# Nanobody recognition of an RsmB/NOP-type methyltransferase domain

A strand phenylalanine, flanked by small aliphatic residues and flexible loops, marks the site examined here. The target was a SAM-dependent methyltransferase RsmB/NOP-type domain-containing protein from unclassified Desulfobacteraceae, possibly a single domain of it, and the binder was a nanobody. All structures and effects on binding were computed, and none has been tested experimentally.

Target sequence: MTGPRKAKLVELQKRTILRGYDLLKVKGTMVYATCTYHPLENEAVVDYLLKNREAELLPIETGPAGEPGLTQWQKEHYDRSLQKTVRFYPHRLDSVGFFMARIGKPG

Starting nanobody: QVQLQESGGGLVQAGGSLRLSCAASGSTVSNLIMGWYRQAPGKQRELVAVISRGNTYYADSVKGRFTISRDNAKNTVYLQMDSLRPEDTAVYYCNALLGGGVSIEYWGQGTQVTVSS

Predicted structure:
Amino acid sequence: MTGPRKAKLVELQKRTILRGYDLLKVKGTMVYATCTYHPLENEAVVDYLLKNREAELLPIETGPAGEPGLTQWQKEHYDRSLQKTVRFYPHRLDSVGFFMARIGKPG
Amino acid sequence: QVQLQESGGGLVQAGGSLRLSCAASGSTVSNLIMGWYRQAPGKQRELVAVISRGNTYYADSVKGRFTISRDNAKNTVYLQMDSLRPEDTAVYYCNALLGGGVSIEYWGQGTQVTVSS
């Protein structure tokens, strides 16, 4: 899926992450996770939340195995705290990637 | 609501093996992102393994020693732990994420694994 359909999906994801955050109780946590690699569906969506709400990213302790989320992709710059998110790359050819962000609502 | 029940923990000598089980109810495990976390005394809870559809992920500290798997018929996720080391001593928690994108997170009660030297 490319072009206008991906842009429409990303806009839906942005609305959905804001709605999920707004329903979250103070000091609550939620997770944003996908089985895709594309930064527009992952880091960009989480960055959008951080720019529009007082959300915080919580660490996911993986040691050196996970790769931190991207803070830059092409001409886009994302919040530095996205380094607390994690990307997992498959070590098998028939697997897709995995992205996970743990999000807290500070109190 | 999704409920998760871990079992299979215990005391084992270094080099030994254990298999942890996480039985789920309230949703099918095929619809969940399932994972195992562990927390040693005085440390933060850390991710050990994740399974989602056909994808698995492992922390480097357990790669080659631990295997996560899923049995959809039994609605259960397993963590096979081989070549156990004292540093694997922790409470192991099953975790499930319901949904894609924004996910509701569920936790089990935890099961103790103790590896003696």

Numbering is sequential along each chain and follows no antibody scheme. In the starting model, binder I33 and V50 rested on that phenylalanine, target F98, while binder L47 and Y57 met target F88. CDR3 ran alongside the target strand containing V31 and A33, and binder E105 formed a salt bridge with target R102. Each candidate carried one change to the nanobody and was compared with the current lead, initially the starting design.

## CDR2 beside target F88

Y57->R was predicted to destabilize the complex severely. The CDR2 tyrosine had packed against target F88, whereas the arginine candidate could not be placed reliably. A flexible, charged side chain is probably a poor substitute for a ring on this nonpolar surface.

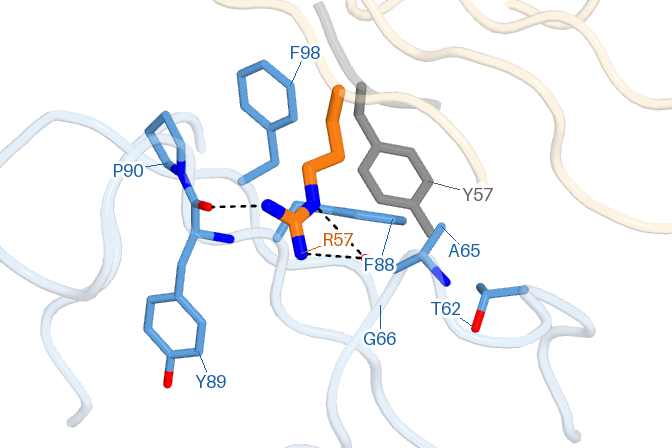
Y57->R near target F88, Y89 and F98, with the old side chain in gray, the new one in orange and target residues in blue. Dashes in these pictures mark polar contacts in a single prediction; the text follows the consensus of the predictions, so the two can differ.

A59->F left predicted binding about the same and was not kept. The CDR2 alanine had only grazed target T62 and A65. Phenylalanine lay against T62, G63 and P64, but binder D60 lost its contact with P64, so the ring may simply have traded one interaction for another.

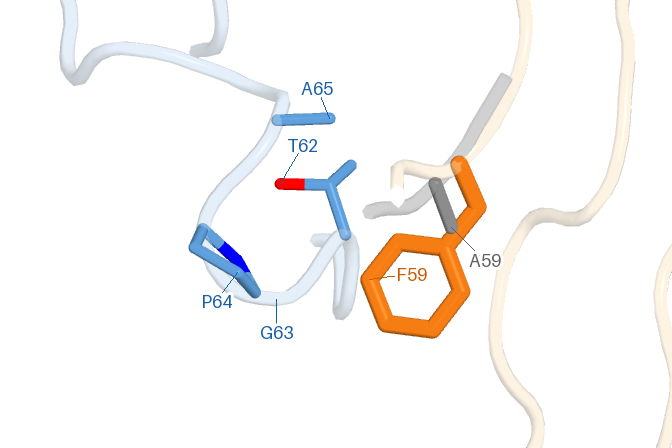
A59->F beside the target loop from T62 to A65.

## The CDR3 strand and the surface around target F98

G101->S was disfavored by the calculation. This CDR3 position kept its backbone hydrogen bond with target A33, and serine added packing on target Y32. Elsewhere, binder Y57 gained target Y89, among other new contacts, while binder Y37 lost its hydrogen bond to target R102 and binder E46 left target E61. The cost may have come from this wider rearrangement.

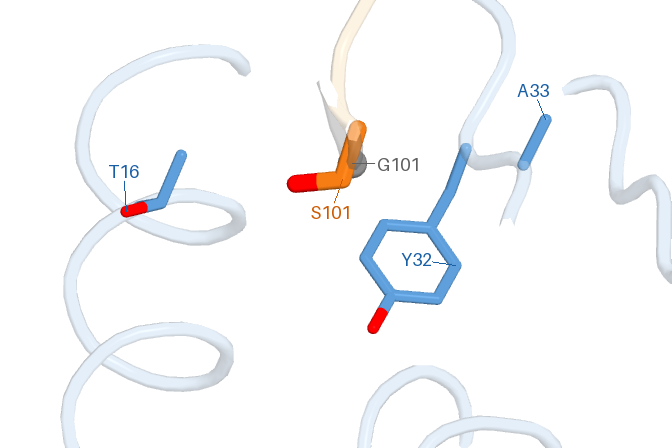
G101->S with target T16, Y32 and A33.

L97->M made no appreciable difference to predicted binding, and leucine was retained. Both CDR3 side chains packed on target V31, and methionine also reached target M100. The patch appeared to accept either aliphatic shape.

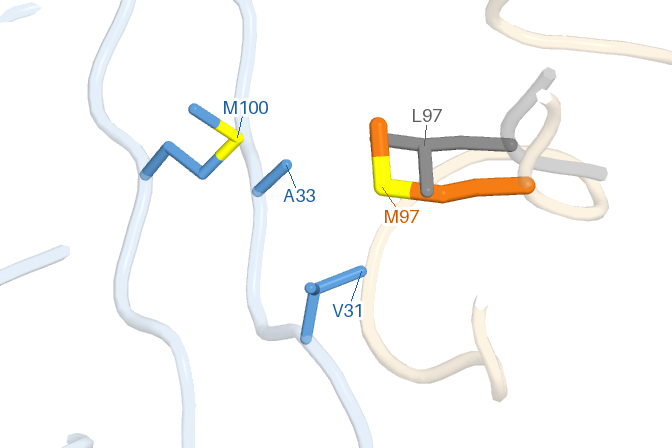
L97->M among target V31, A33 and M100.

With I33->T, predicted binding was much weaker. The CDR1 isoleucine had covered target F98, and no dependable arrangement emerged with threonine. Threonine is also branched, but it is shorter and bears a hydroxyl, which likely made it a poor partner for the ring.

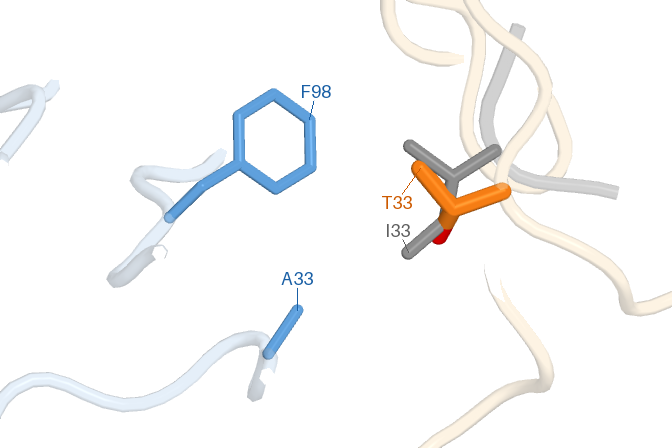
I33->T next to target A33 and F98.

V102->G was expected to hurt substantially. The valine had linked CDR3 to target helix residues T16 and I17, and without it the binding geometry was uncertain. Glycine removes that packing and may also loosen the backbone between the residues that pair with the target strand.

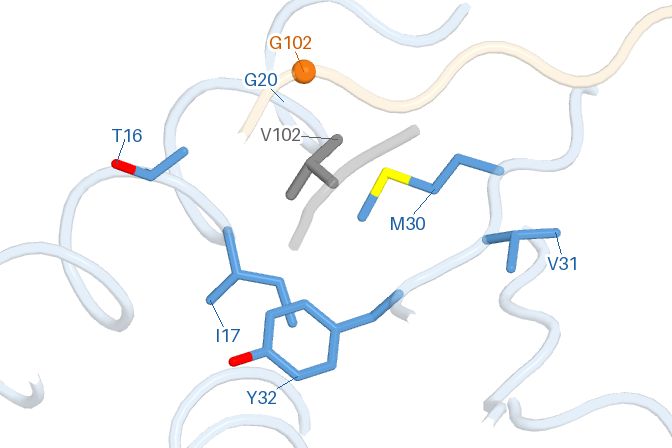
V102->G laid onto the earlier design's pose, with target T16, I17, G20 and M30 to Y32.

The calculation disfavored N55->Y. Asparagine at this CDR2 position had made only glancing contact with target S95 and V96, yet the tyrosine candidate had no well-defined orientation. The old contacts explain little, although a rigid ring may be hard to fit beside this loop.

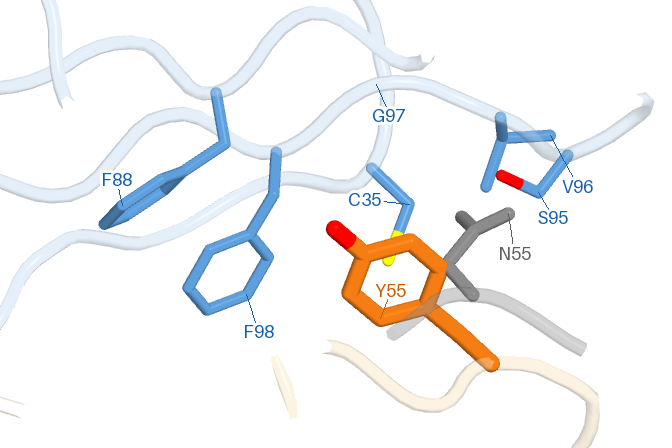
N55->Y near target C35, F88 and S95 to F98.

S103->M was predicted to destabilize the complex markedly. The CDR3 serine had shared a backbone hydrogen bond with target V31, and the methionine model was too uncertain to interpret. Methionine has the same backbone groups, so its larger side chain or the missing hydroxyl was presumably responsible.

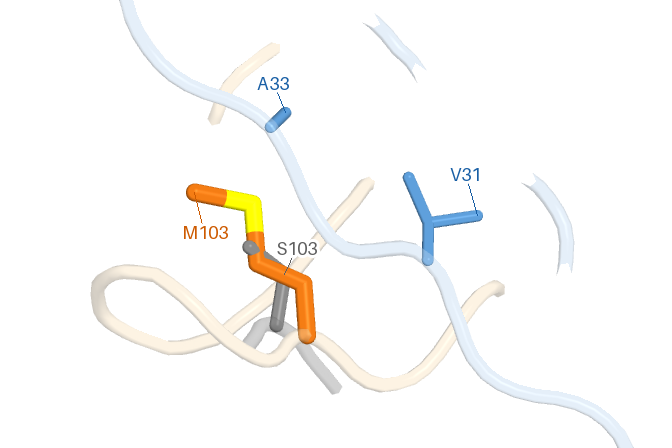
S103->M beside target V31 and A33.

## Loop positions at the rim

G54->T was predicted to stabilize the complex and became the current lead. The CDR2 glycine had no consistent contact, and threonine only brushed target V96. However, binder S52 now packed on target F98, and binder L47 gained target A65 and moved its backbone hydrogen bond from target E61 to T62. The contacts of binder Y37 with target R102 and binder E46 with target E61 were lost. Threonine may have helped indirectly, by reshaping CDR2 and reseating the nanobody.

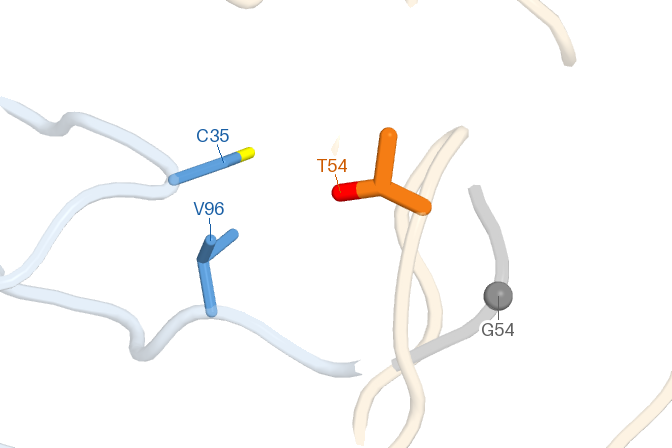
G54->T with target C35 and V96.

I104->P was also expected to help, and it was carried forward with T54. Neither residue at this CDR3 position engaged the target steadily, so contacts do not explain the result. Proline restricts backbone rotation and may have held the adjacent strand-pairing segment in a suitable shape.

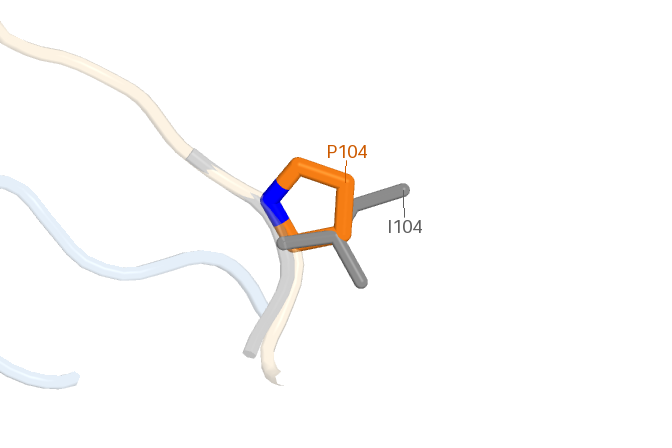
I104->P, with no target residue close enough to be drawn.

## CDR3 and CDR1 along target V31 to C35

L97->D made predicted binding far weaker. In the current lead, the leucine packed on target V31 and M100, while aspartate yielded no trustworthy model of the complex. Burying a carboxylate against these residues would strip away its water without supplying a compensating partner.

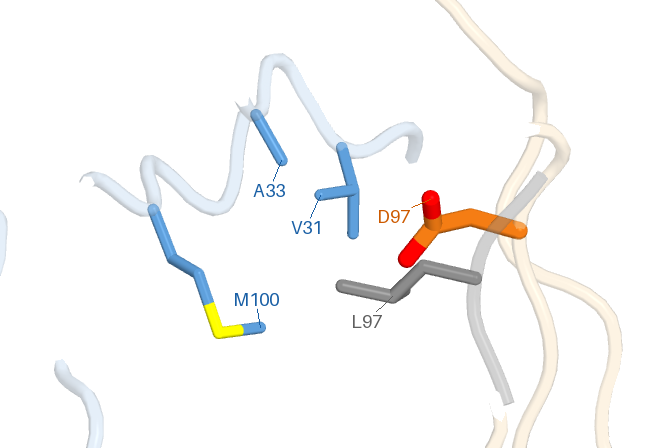
L97->D facing target V31, A33 and M100.

G100->N was favored by the calculation and joined T54 and P104 in the current lead. The CDR3 glycine had made no lasting contact. Asparagine packed on target T34 and hydrogen-bonded to the backbone of target C35, suggesting that a short amide suits the exposed backbone just past the strand.

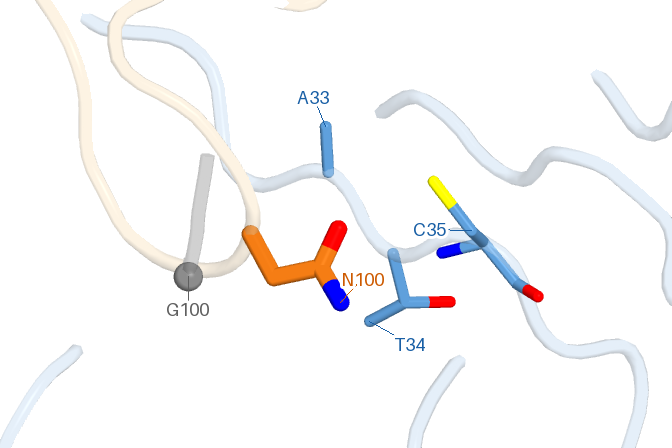
G100->N alongside target A33, T34 and C35.

I33->G was strongly disfavored. The isoleucine by then contacted target C35 as well as F98, and the glycine candidate could not be positioned with confidence. Together with the threonine result, this pointed to a need for nonpolar bulk at this CDR1 position.

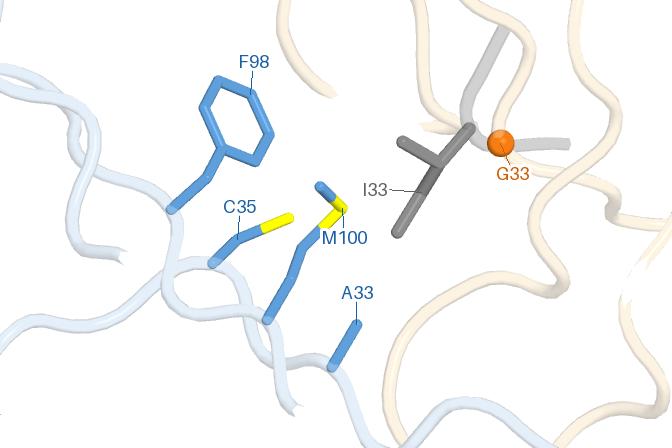
I33->G with target A33, C35, F98 and M100.

S103->Y was expected to hurt badly. Serine had maintained the backbone pairing with target V31, whereas tyrosine left the interface unresolved. Tyrosine carries a hydroxyl yet fared poorly, as methionine had, so size was the simplest explanation for both.

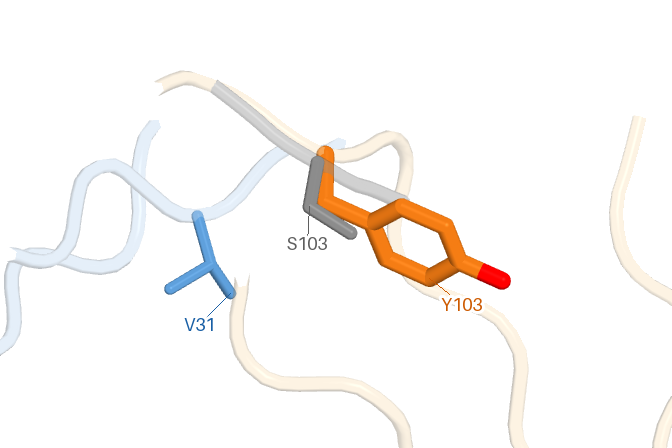
S103->Y next to target V31.

## The target V96 loop and the neighboring strands

N55->Q was essentially neutral in the calculation and was not adopted. In the current lead, asparagine hydrogen-bonded to the backbone of target V96 and G97 and packed on V96 and F98. Glutamine preserved these interactions, added packing on G97 and reached the backbone of target C35. Either amide seemed to fit where tyrosine had not, and the extra reach brought no predicted gain.

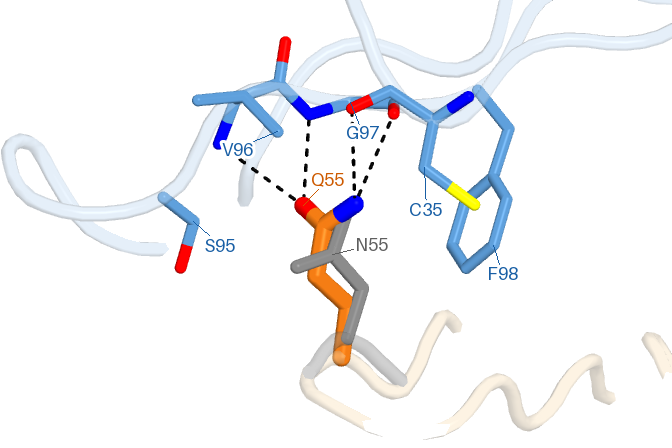
N55->Q with target C35 and S95 to F98.

Predicted binding was weaker with L97->F. The ring kept leucine's contacts with target V31 and M100 and added A33. Binder T54 and N55 gained hydrogen bonds to the target V96 loop, but binder I33 lost target C35, and binder L47 lost target A65 and shifted its backbone bond from T62 back to E61. Unlike flexible methionine, the ring may have pushed the nanobody out of its preferred seating.

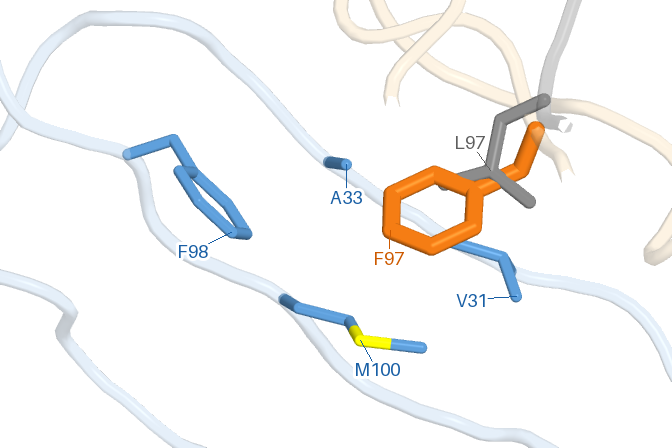
L97->F among target V31, A33, F98 and M100.

G101->S, now made in the current lead, left predicted binding roughly unchanged, and glycine was retained. The backbone bond with target A33 persisted. Binder I33 gained target A33 and T34, and binder L97 gained A33, but binder N100 lost its packing on T34. Since the same change was disfavored in the starting design, its effect apparently depended on the surrounding residues.

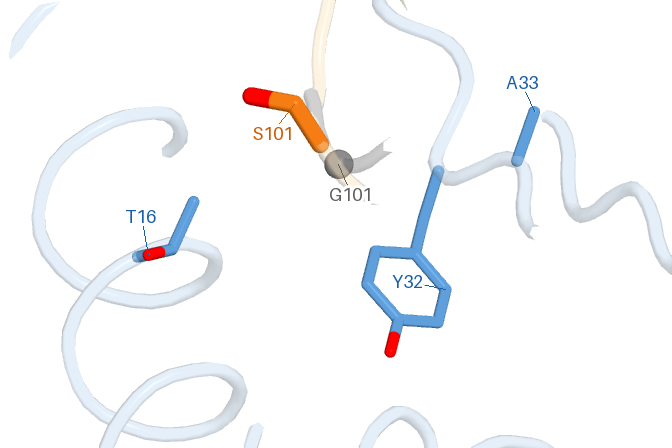
G101->S in the later background, with target T16, Y32 and A33.

## The interface as a whole

The best design combined G54->T/G100->N/I104->P. Its predicted binding was much stronger than that of the starting nanobody, and its interface was modeled with confidence.

Final nanobody: QVQLQESGGGLVQAGGSLRLSCAASGSTVSNLIMGWYRQAPGKQRELVAVISRTNTYYADSVKGRFTISRDNAKNTVYLQMDSLRPEDTAVYYCNALLGNGVSPEYWGQGTQVTVSS

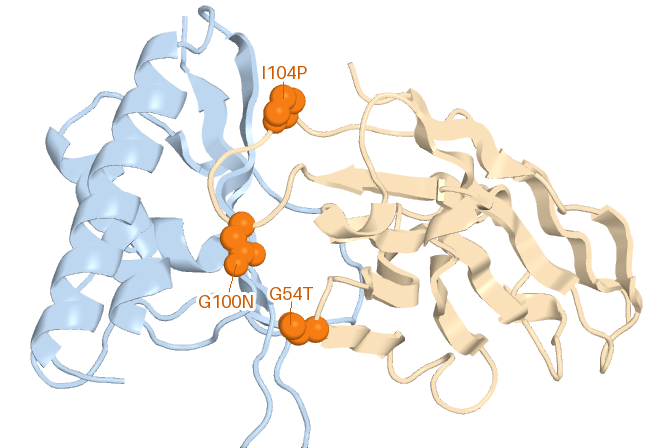
The final complex, with the target in pale blue, the binder in pale orange and the side chains that differ from the start as orange spheres.

The predictions favor nonpolar cover for the target's hydrophobic surface: isoleucine at binder 33 against target F98 and C35, tyrosine at 57 against F88 and F98, leucine or methionine at 97 against V31 and M100, and valine at 102 against I17 and M30. Binder L47, V50 and the salt bridge from binder E105 to target R102 were also part of the final interface, but were never varied.

They also favor small residues at binder 101 and 103, whose backbones pair with target A33 and V31. Amides suit the exposed target backbone, with asparagine at binder 100 for C35 and asparagine or glutamine at 55 for V96 and G97. Threonine at binder 54 and proline at 104 are favored despite little or no direct contact, possibly through loop shape.

The changes to avoid, according to the predictions, are charge at binder 57 or 97, loss of nonpolar bulk at 33 or 102, large side chains at 103, and aromatic rings at 55 or 97. Additional contacts alone did not reliably strengthen predicted binding.